The target is a helix-turn-helix domain-containing protein from Burkholderia.

Target sequence: MSLHHENLAWEIELPSVKKIVLLAIARAANLNNRECCPSVQHLAFKCGLSESAVRSGIEALVELGLLEVMKVPGKGRVYRVMLGVEQPA

Starting nanobody, numbered sequentially along the chain: QVQLQESGGGSVQAGGSLTLSCAASGYTSRIYETGWFRQAPGKENEGVAAINIFNGRTTYADSVKGRFTISRDNAKDTVYLRMNSLKPEDTAIYYCASKSITDDDGRPYKYWGQGTQVTVSS

The structures and binding changes described here are computational predictions, not laboratory observations.

## Round 1: Y32L, N55T

The binder's Y32, in CDR1, rests on target L64, and its N55, in CDR2, lies against target M82. With Y32L and N55T, computed binding drops sharply, and no reliable bound arrangement emerges. Losing the ring or branching the side chain at 55 may spoil the fit. The starting design remains the parent sequence until a variant improves on it.

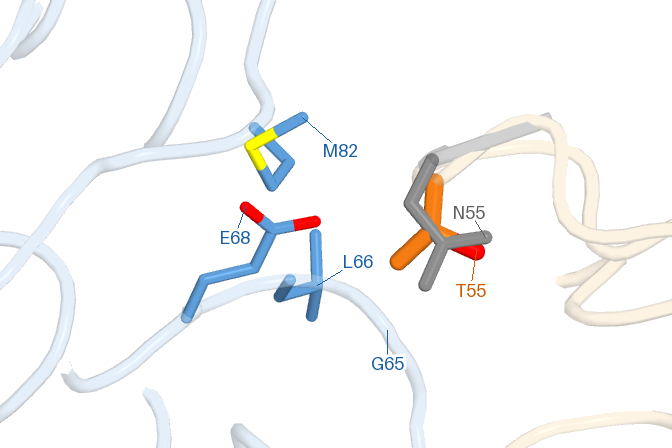
N55T overlaid on the parent's pose near target G65, L66, E68 and M82, with the old side chain gray, the new one orange and target residues blue. Throughout, dashed lines are the polar contacts of just the one model drawn; the text goes by what most predictions agree on, which may be fewer bonds.

## Round 2: Y32W, F54L, I101S

These substitutions alter hydrophobic contacts: Y32 with target L64, F54 with target I12, G65 and L66, and CDR3's I101 with target L14 and L64. The variant is predicted to bind far worse. Its placement is uncertain, perhaps because enlarging one side chain while shrinking two others disrupts the match to this greasy surface.

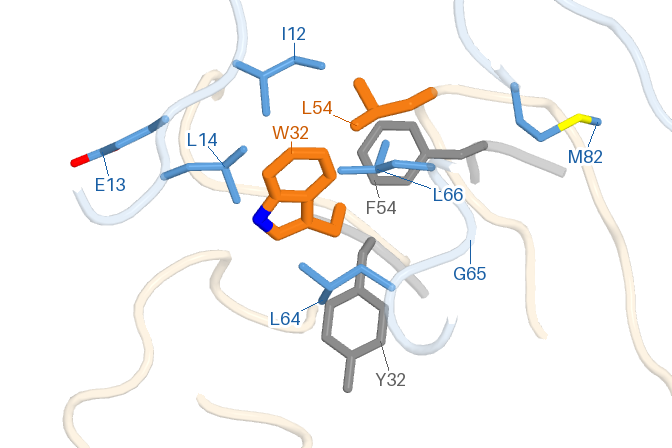
F54L and Y32W near target I12, L64, G65 and L66.

## Round 3: S29N, G56T

In CDR1, S29 pairs its backbone with that of target E13, while G56 in CDR2 has no lasting contact. Predicted binding is stronger after the change, and both substitutions enter the parent sequence.

N29 keeps the pairing, leans on target E11 and hydrogen-bonds to its backbone. T56 reaches target Q87. Target E86 now touches framework N74 and escapes the like charge of binder D73. Either substitution could be helping by extending the interface.

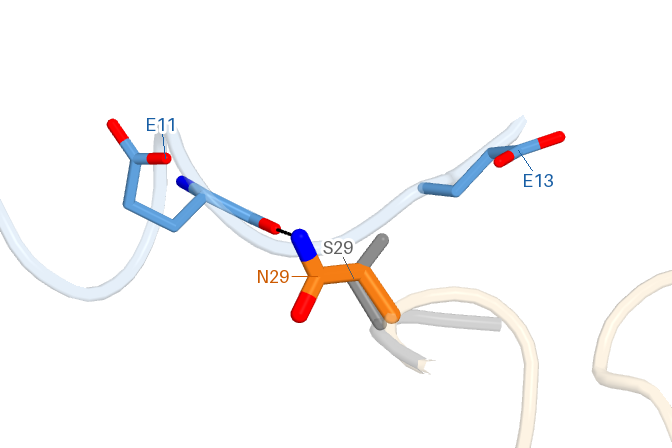
S29N beside target E11 and E13.

## Round 4: R30Y, Y32F, T102I

CDR1's R30 forms a salt bridge with target E13, Y32 sits on target L64, and CDR3's T102 has no steady partner. Computed binding goes down. Y30 and F32 keep their neighbors and I102 finds none, but the salt bridge is gone, as are the hydrogen bonds from binder N29 and R72 to the target backbone. Losing the positive charge is a plausible cause.

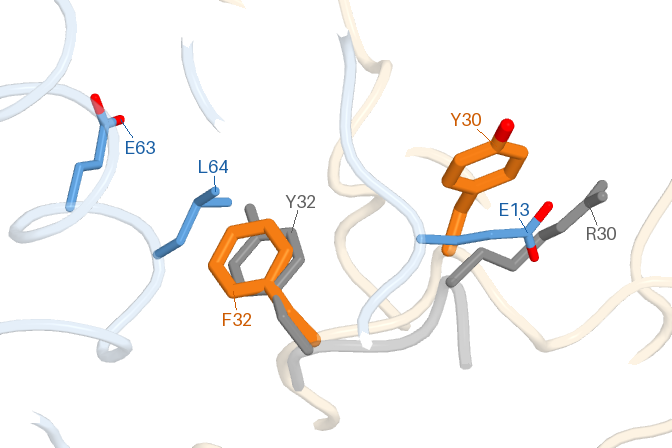
Y32F and R30Y with target E13, E63 and L64.

## Round 5: T56Q, I101R

Longer side chains replace T56, which touches target Q87, and I101, which covers target L14 and L64. The result is a much poorer predicted binder. Q56 and R101 hydrogen-bond to the backbone of target V85 and E13, respectively, but binder N29 and R72 lose their bonds to those same residues. The newcomers seem to displace interactions worth more than their own.

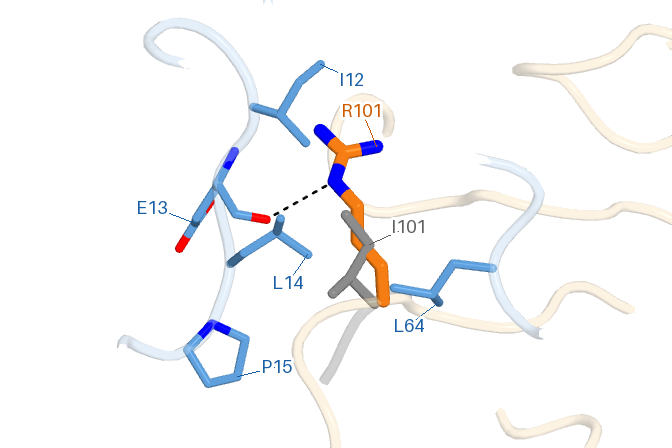
I101R among target I12, E13, L14 and L64.

## Round 6: N29L, F54I

N29 hydrogen-bonds to target E11 and E13, and F54 lies across target I12, G65 and L66. Making both aliphatic is expected to reduce affinity greatly. No dependable complex is predicted, though leucine's lack of an amide and isoleucine's lack of a flat ring could both matter.

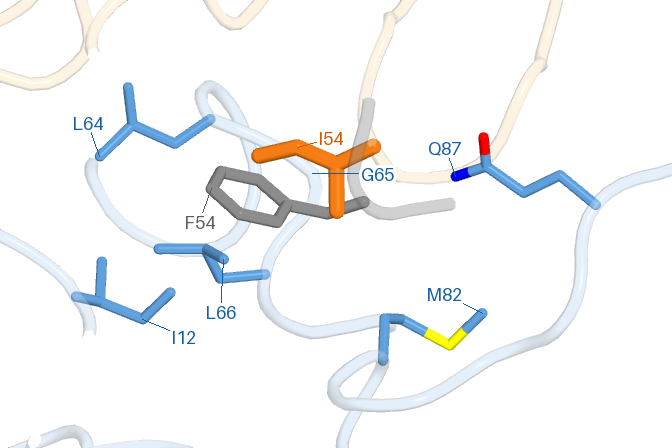
F54I near target I12, G65, L66 and M82.

## Round 7: N29S, N55L

N29, the partner of target E11 and E13, returns to serine, while N55, beside target M82, becomes leucine. Predicted binding is far weaker, with the binder's position unresolved. Serine was tolerated in the starting design, so suspicion falls on N55L. Asparagine may help shape this loop.

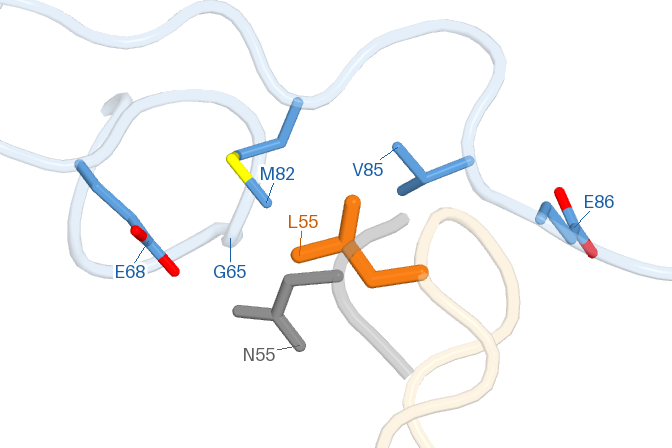
N55L near target G65, E68, M82 and V85.

## Round 8: Y32W, I51V, R57G

Y32 contacts target L64. In CDR2, I51 grazes target Q87 and R57 forms a salt bridge with target E68. Computed binding falls steeply with the three substitutions, leaving no trustworthy structure. Glycine cannot keep the salt bridge and tryptophan may be too bulky, but their effects cannot be separated.

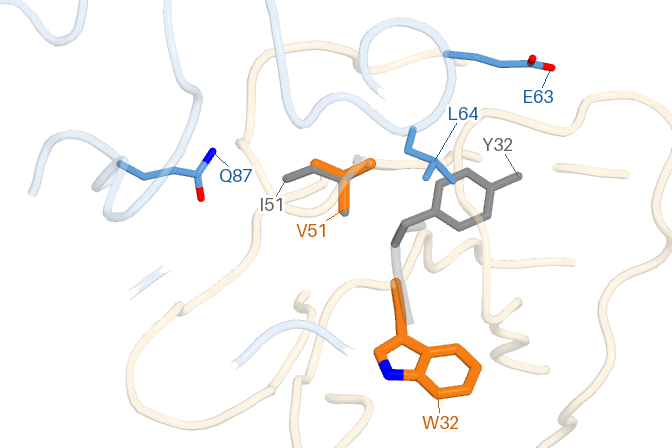
Y32W and I51V overlaid on the parent's pose, with target E63, L64 and Q87.

## Round 9: Y32E, F54E

Glutamate replaces both the Y32 ring on target L64 and the F54 ring on target I12, G65 and L66. This design is predicted to bind much worse and cannot be placed with confidence. Burying negative charges on a hydrophobic patch with acidic neighbors is probably costly.

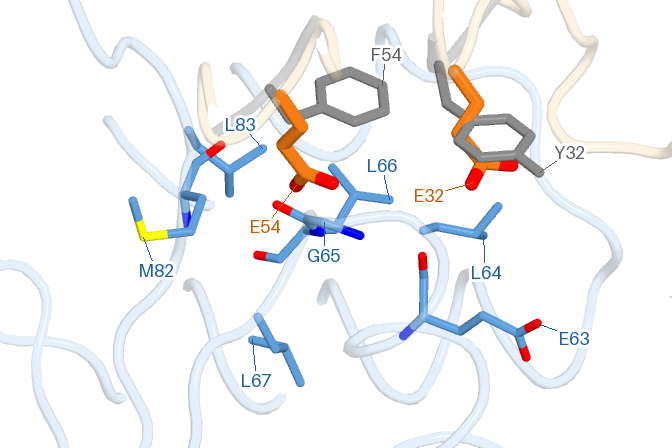
F54E and Y32E overlaid on the parent's pose, near target E63, L64, G65 and L66.

## Round 10: N29Q, I51R

N29, bonded to target E11 and E13, grows by one carbon, and I51, at the edge of target Q87, becomes arginine. Computed binding goes down substantially. R51 hydrogen-bonds to target Q87, but Q29 only brushes target E13, and framework R72 releases target V85. Glutamine may be too long for the geometry asparagine achieves.

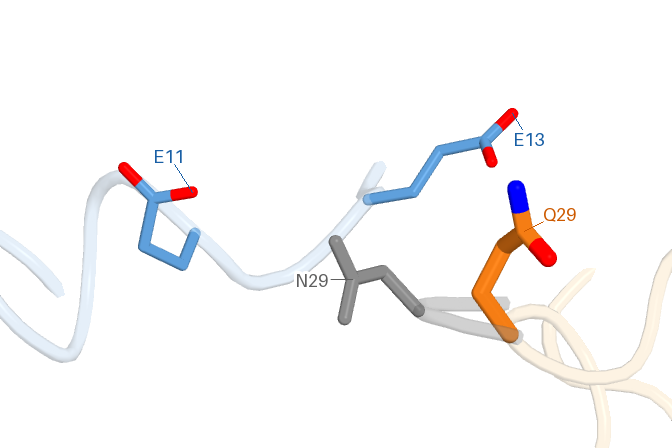
N29Q beside target E11 and E13.

## Round 11: N29I, Y32F, T56N

In the parent sequence, N29 holds target E11 and E13, Y32 meets target L64, and T56 meets target Q87. Changing all three gives a poorer predicted binder. F32 keeps its contact and N56 adds a hydrogen bond to the backbone of target E86, but I29 hardly reaches its partners. That loss probably outweighs the gains.

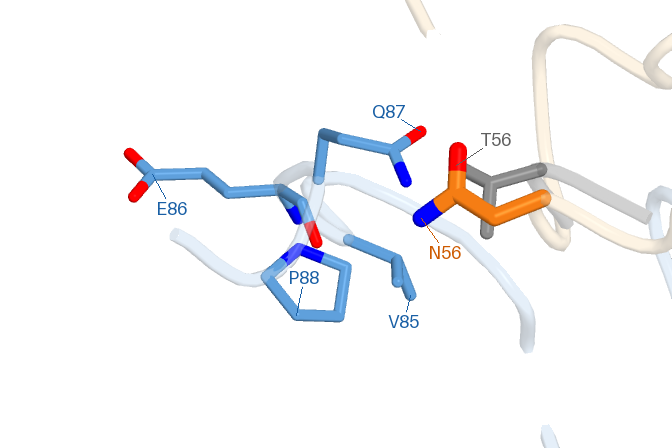
T56N alongside target V85, E86, Q87 and P88.

## Round 12: N29H, F54I, T56H

This round changes N29 at target E11 and E13, F54 at target I12, G65 and L66, and T56 at target Q87. Predicted binding is much weaker. H56 hydrogen-bonds to the backbone of target V85, but binder R72 no longer does. H29 loses the hydrogen bonds asparagine made, and I54 misses target I12. Extra contact with the target's tail apparently cannot replace these anchors.

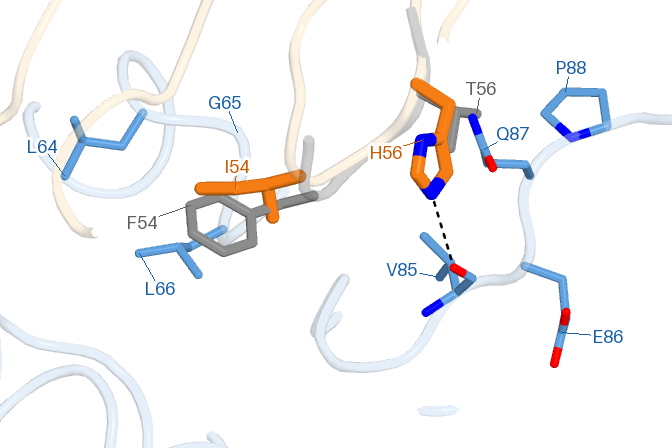
F54I and T56H with target G65, L66, V85, Q87 and P88.

## Round 13: I101T, G106P

Both substitutions lie in CDR3, where I101 touches target L14 and L64 and G106 has no stable contact. Computed binding goes up, and the pair joins the parent sequence.

T101 stays on target L14 and adds a hydrogen bond to the backbone of target E13. P106 settles on target L64, and binder R107 meets target E63. Threonine offers a hydroxyl on a compact, branched frame, while proline may stiffen the loop. Either could account for the gain.

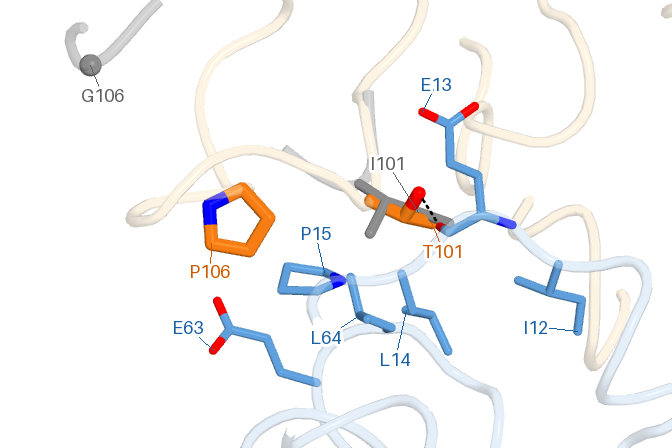
I101T and G106P with target E13, L14, E63 and L64.

## Round 14: Y27R, Y32F, D103E

CDR1's Y27 skims target E13, Y32 rests on target L64, and CDR3's D103 just reaches target K18. Together the substitutions are expected to enhance affinity, and all three are carried forward.

R27 forms a salt bridge with target E13, and binder T101 now touches target L64. F32 and E103 behave much like their predecessors, so the added charge pairing is the likeliest explanation, though it is not tested alone.

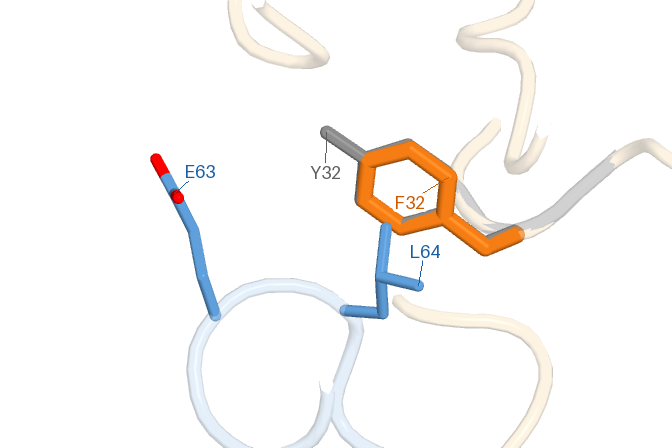
Y32F beside target E63 and L64.

## Round 15: R30S, F32V

Smaller residues replace R30, salt-bridged to target E13, and F32, on target L64. The variant is predicted to bind worse. Both keep touching their partners, but the salt bridge disappears, and binder T101 and P106 slip off target L64. Lost charge and looser packing may both contribute.

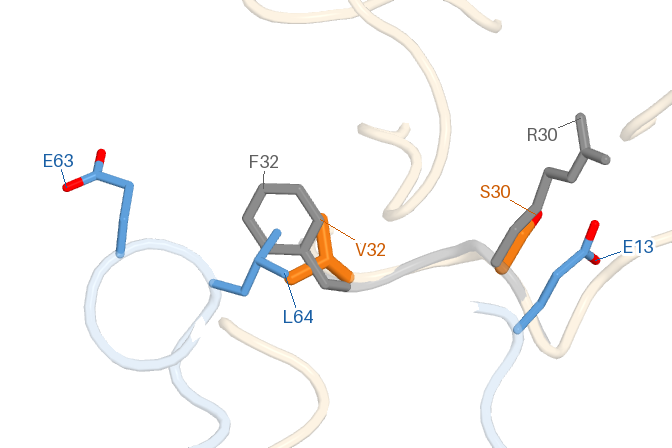
R30S and F32V with target E13, E63 and L64.

## Round 16: F54K, R57H

F54 covers target I12, G65 and L66, and R57 pairs with target E68. After these substitutions, computed binding plunges and no convincing complex remains. Lysine would put charge on the hydrophobic patch, and mostly neutral histidine is probably a poor salt-bridge partner.

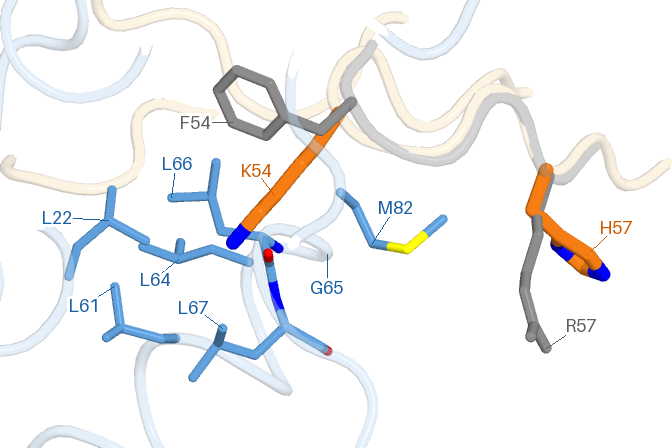
F54K and R57H overlaid on the parent's pose, near target L64, G65, L66 and M82.

## Round 17: R27Y, T101I, T102S

All three positions engage target E13: R27 by a salt bridge, T101 by a hydrogen bond to its backbone, and T102 by packing. Predicted binding becomes far weaker. Y27 and S102 make no steady contact, and I101 keeps only target L14. Binder N29 also loses its backbone pairing, and P106 leaves target L64, suggesting that these contacts support one another.

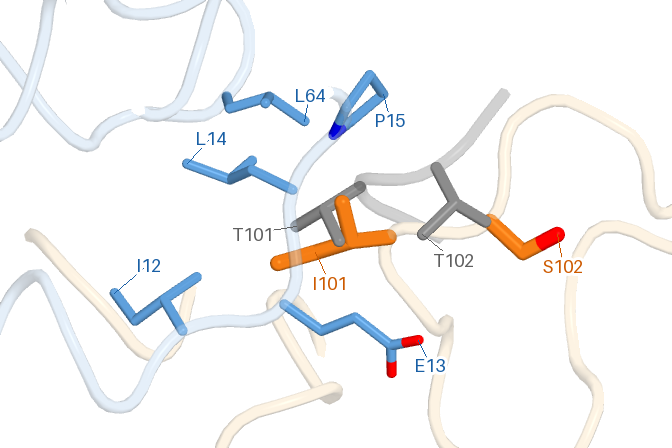
T101I and T102S near target I12, E13, L14 and L64.

## What this target wants

The best design comes from round 14 and is predicted to bind far better than the start. It carries Y27R, S29N, Y32F, G56T, I101T, D103E and G106P.

Final sequence: QVQLQESGGGSVQAGGSLTLSCAASGRTNRIFETGWFRQAPGKENEGVAAINIFNTRTTYADSVKGRFTISRDNAKDTVYLRMNSLKPEDTAIYYCASKSTTEDDPRPYKYWGQGTQVTVSS

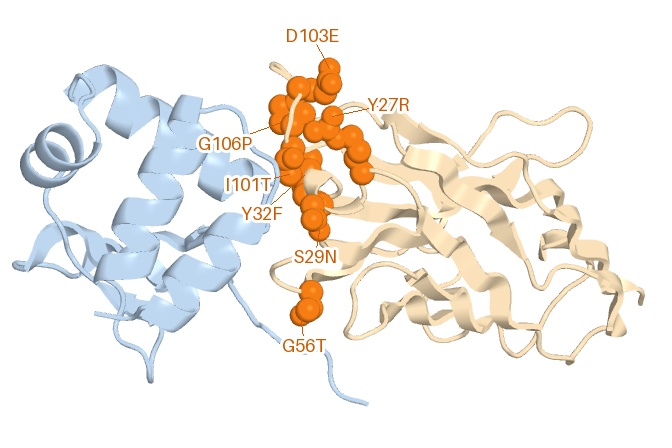
The final complex, with the target pale blue, the binder pale orange and side chains that differ from the start as orange spheres.

The predictions favor a binder that surrounds target E13, with arginines at 27 and 30 for its charge and compact polar residues, N29 and T101, for the backbone at and near it. They also favor covering the hydrophobic patch, with F54 on target I12, G65 and L66, and a single aromatic ring at 32 plus P106 on target L64. At the edges, the favored design keeps N55 on target M82, T56 on target Q87 and R57 paired with target E68, while binder N52 and R72 hydrogen-bond to the target backbone.

Because substitutions come in groups, each preference is an inference. The predictions argue against replacing F54 or N55, putting tryptophan or a nonaromatic residue at 32, swapping N29 for a longer or hydrophobic side chain, and removing the salt-bridging arginines. They also disfavor bulky additions that gain contacts at the expense of existing hydrogen bonds to the target backbone.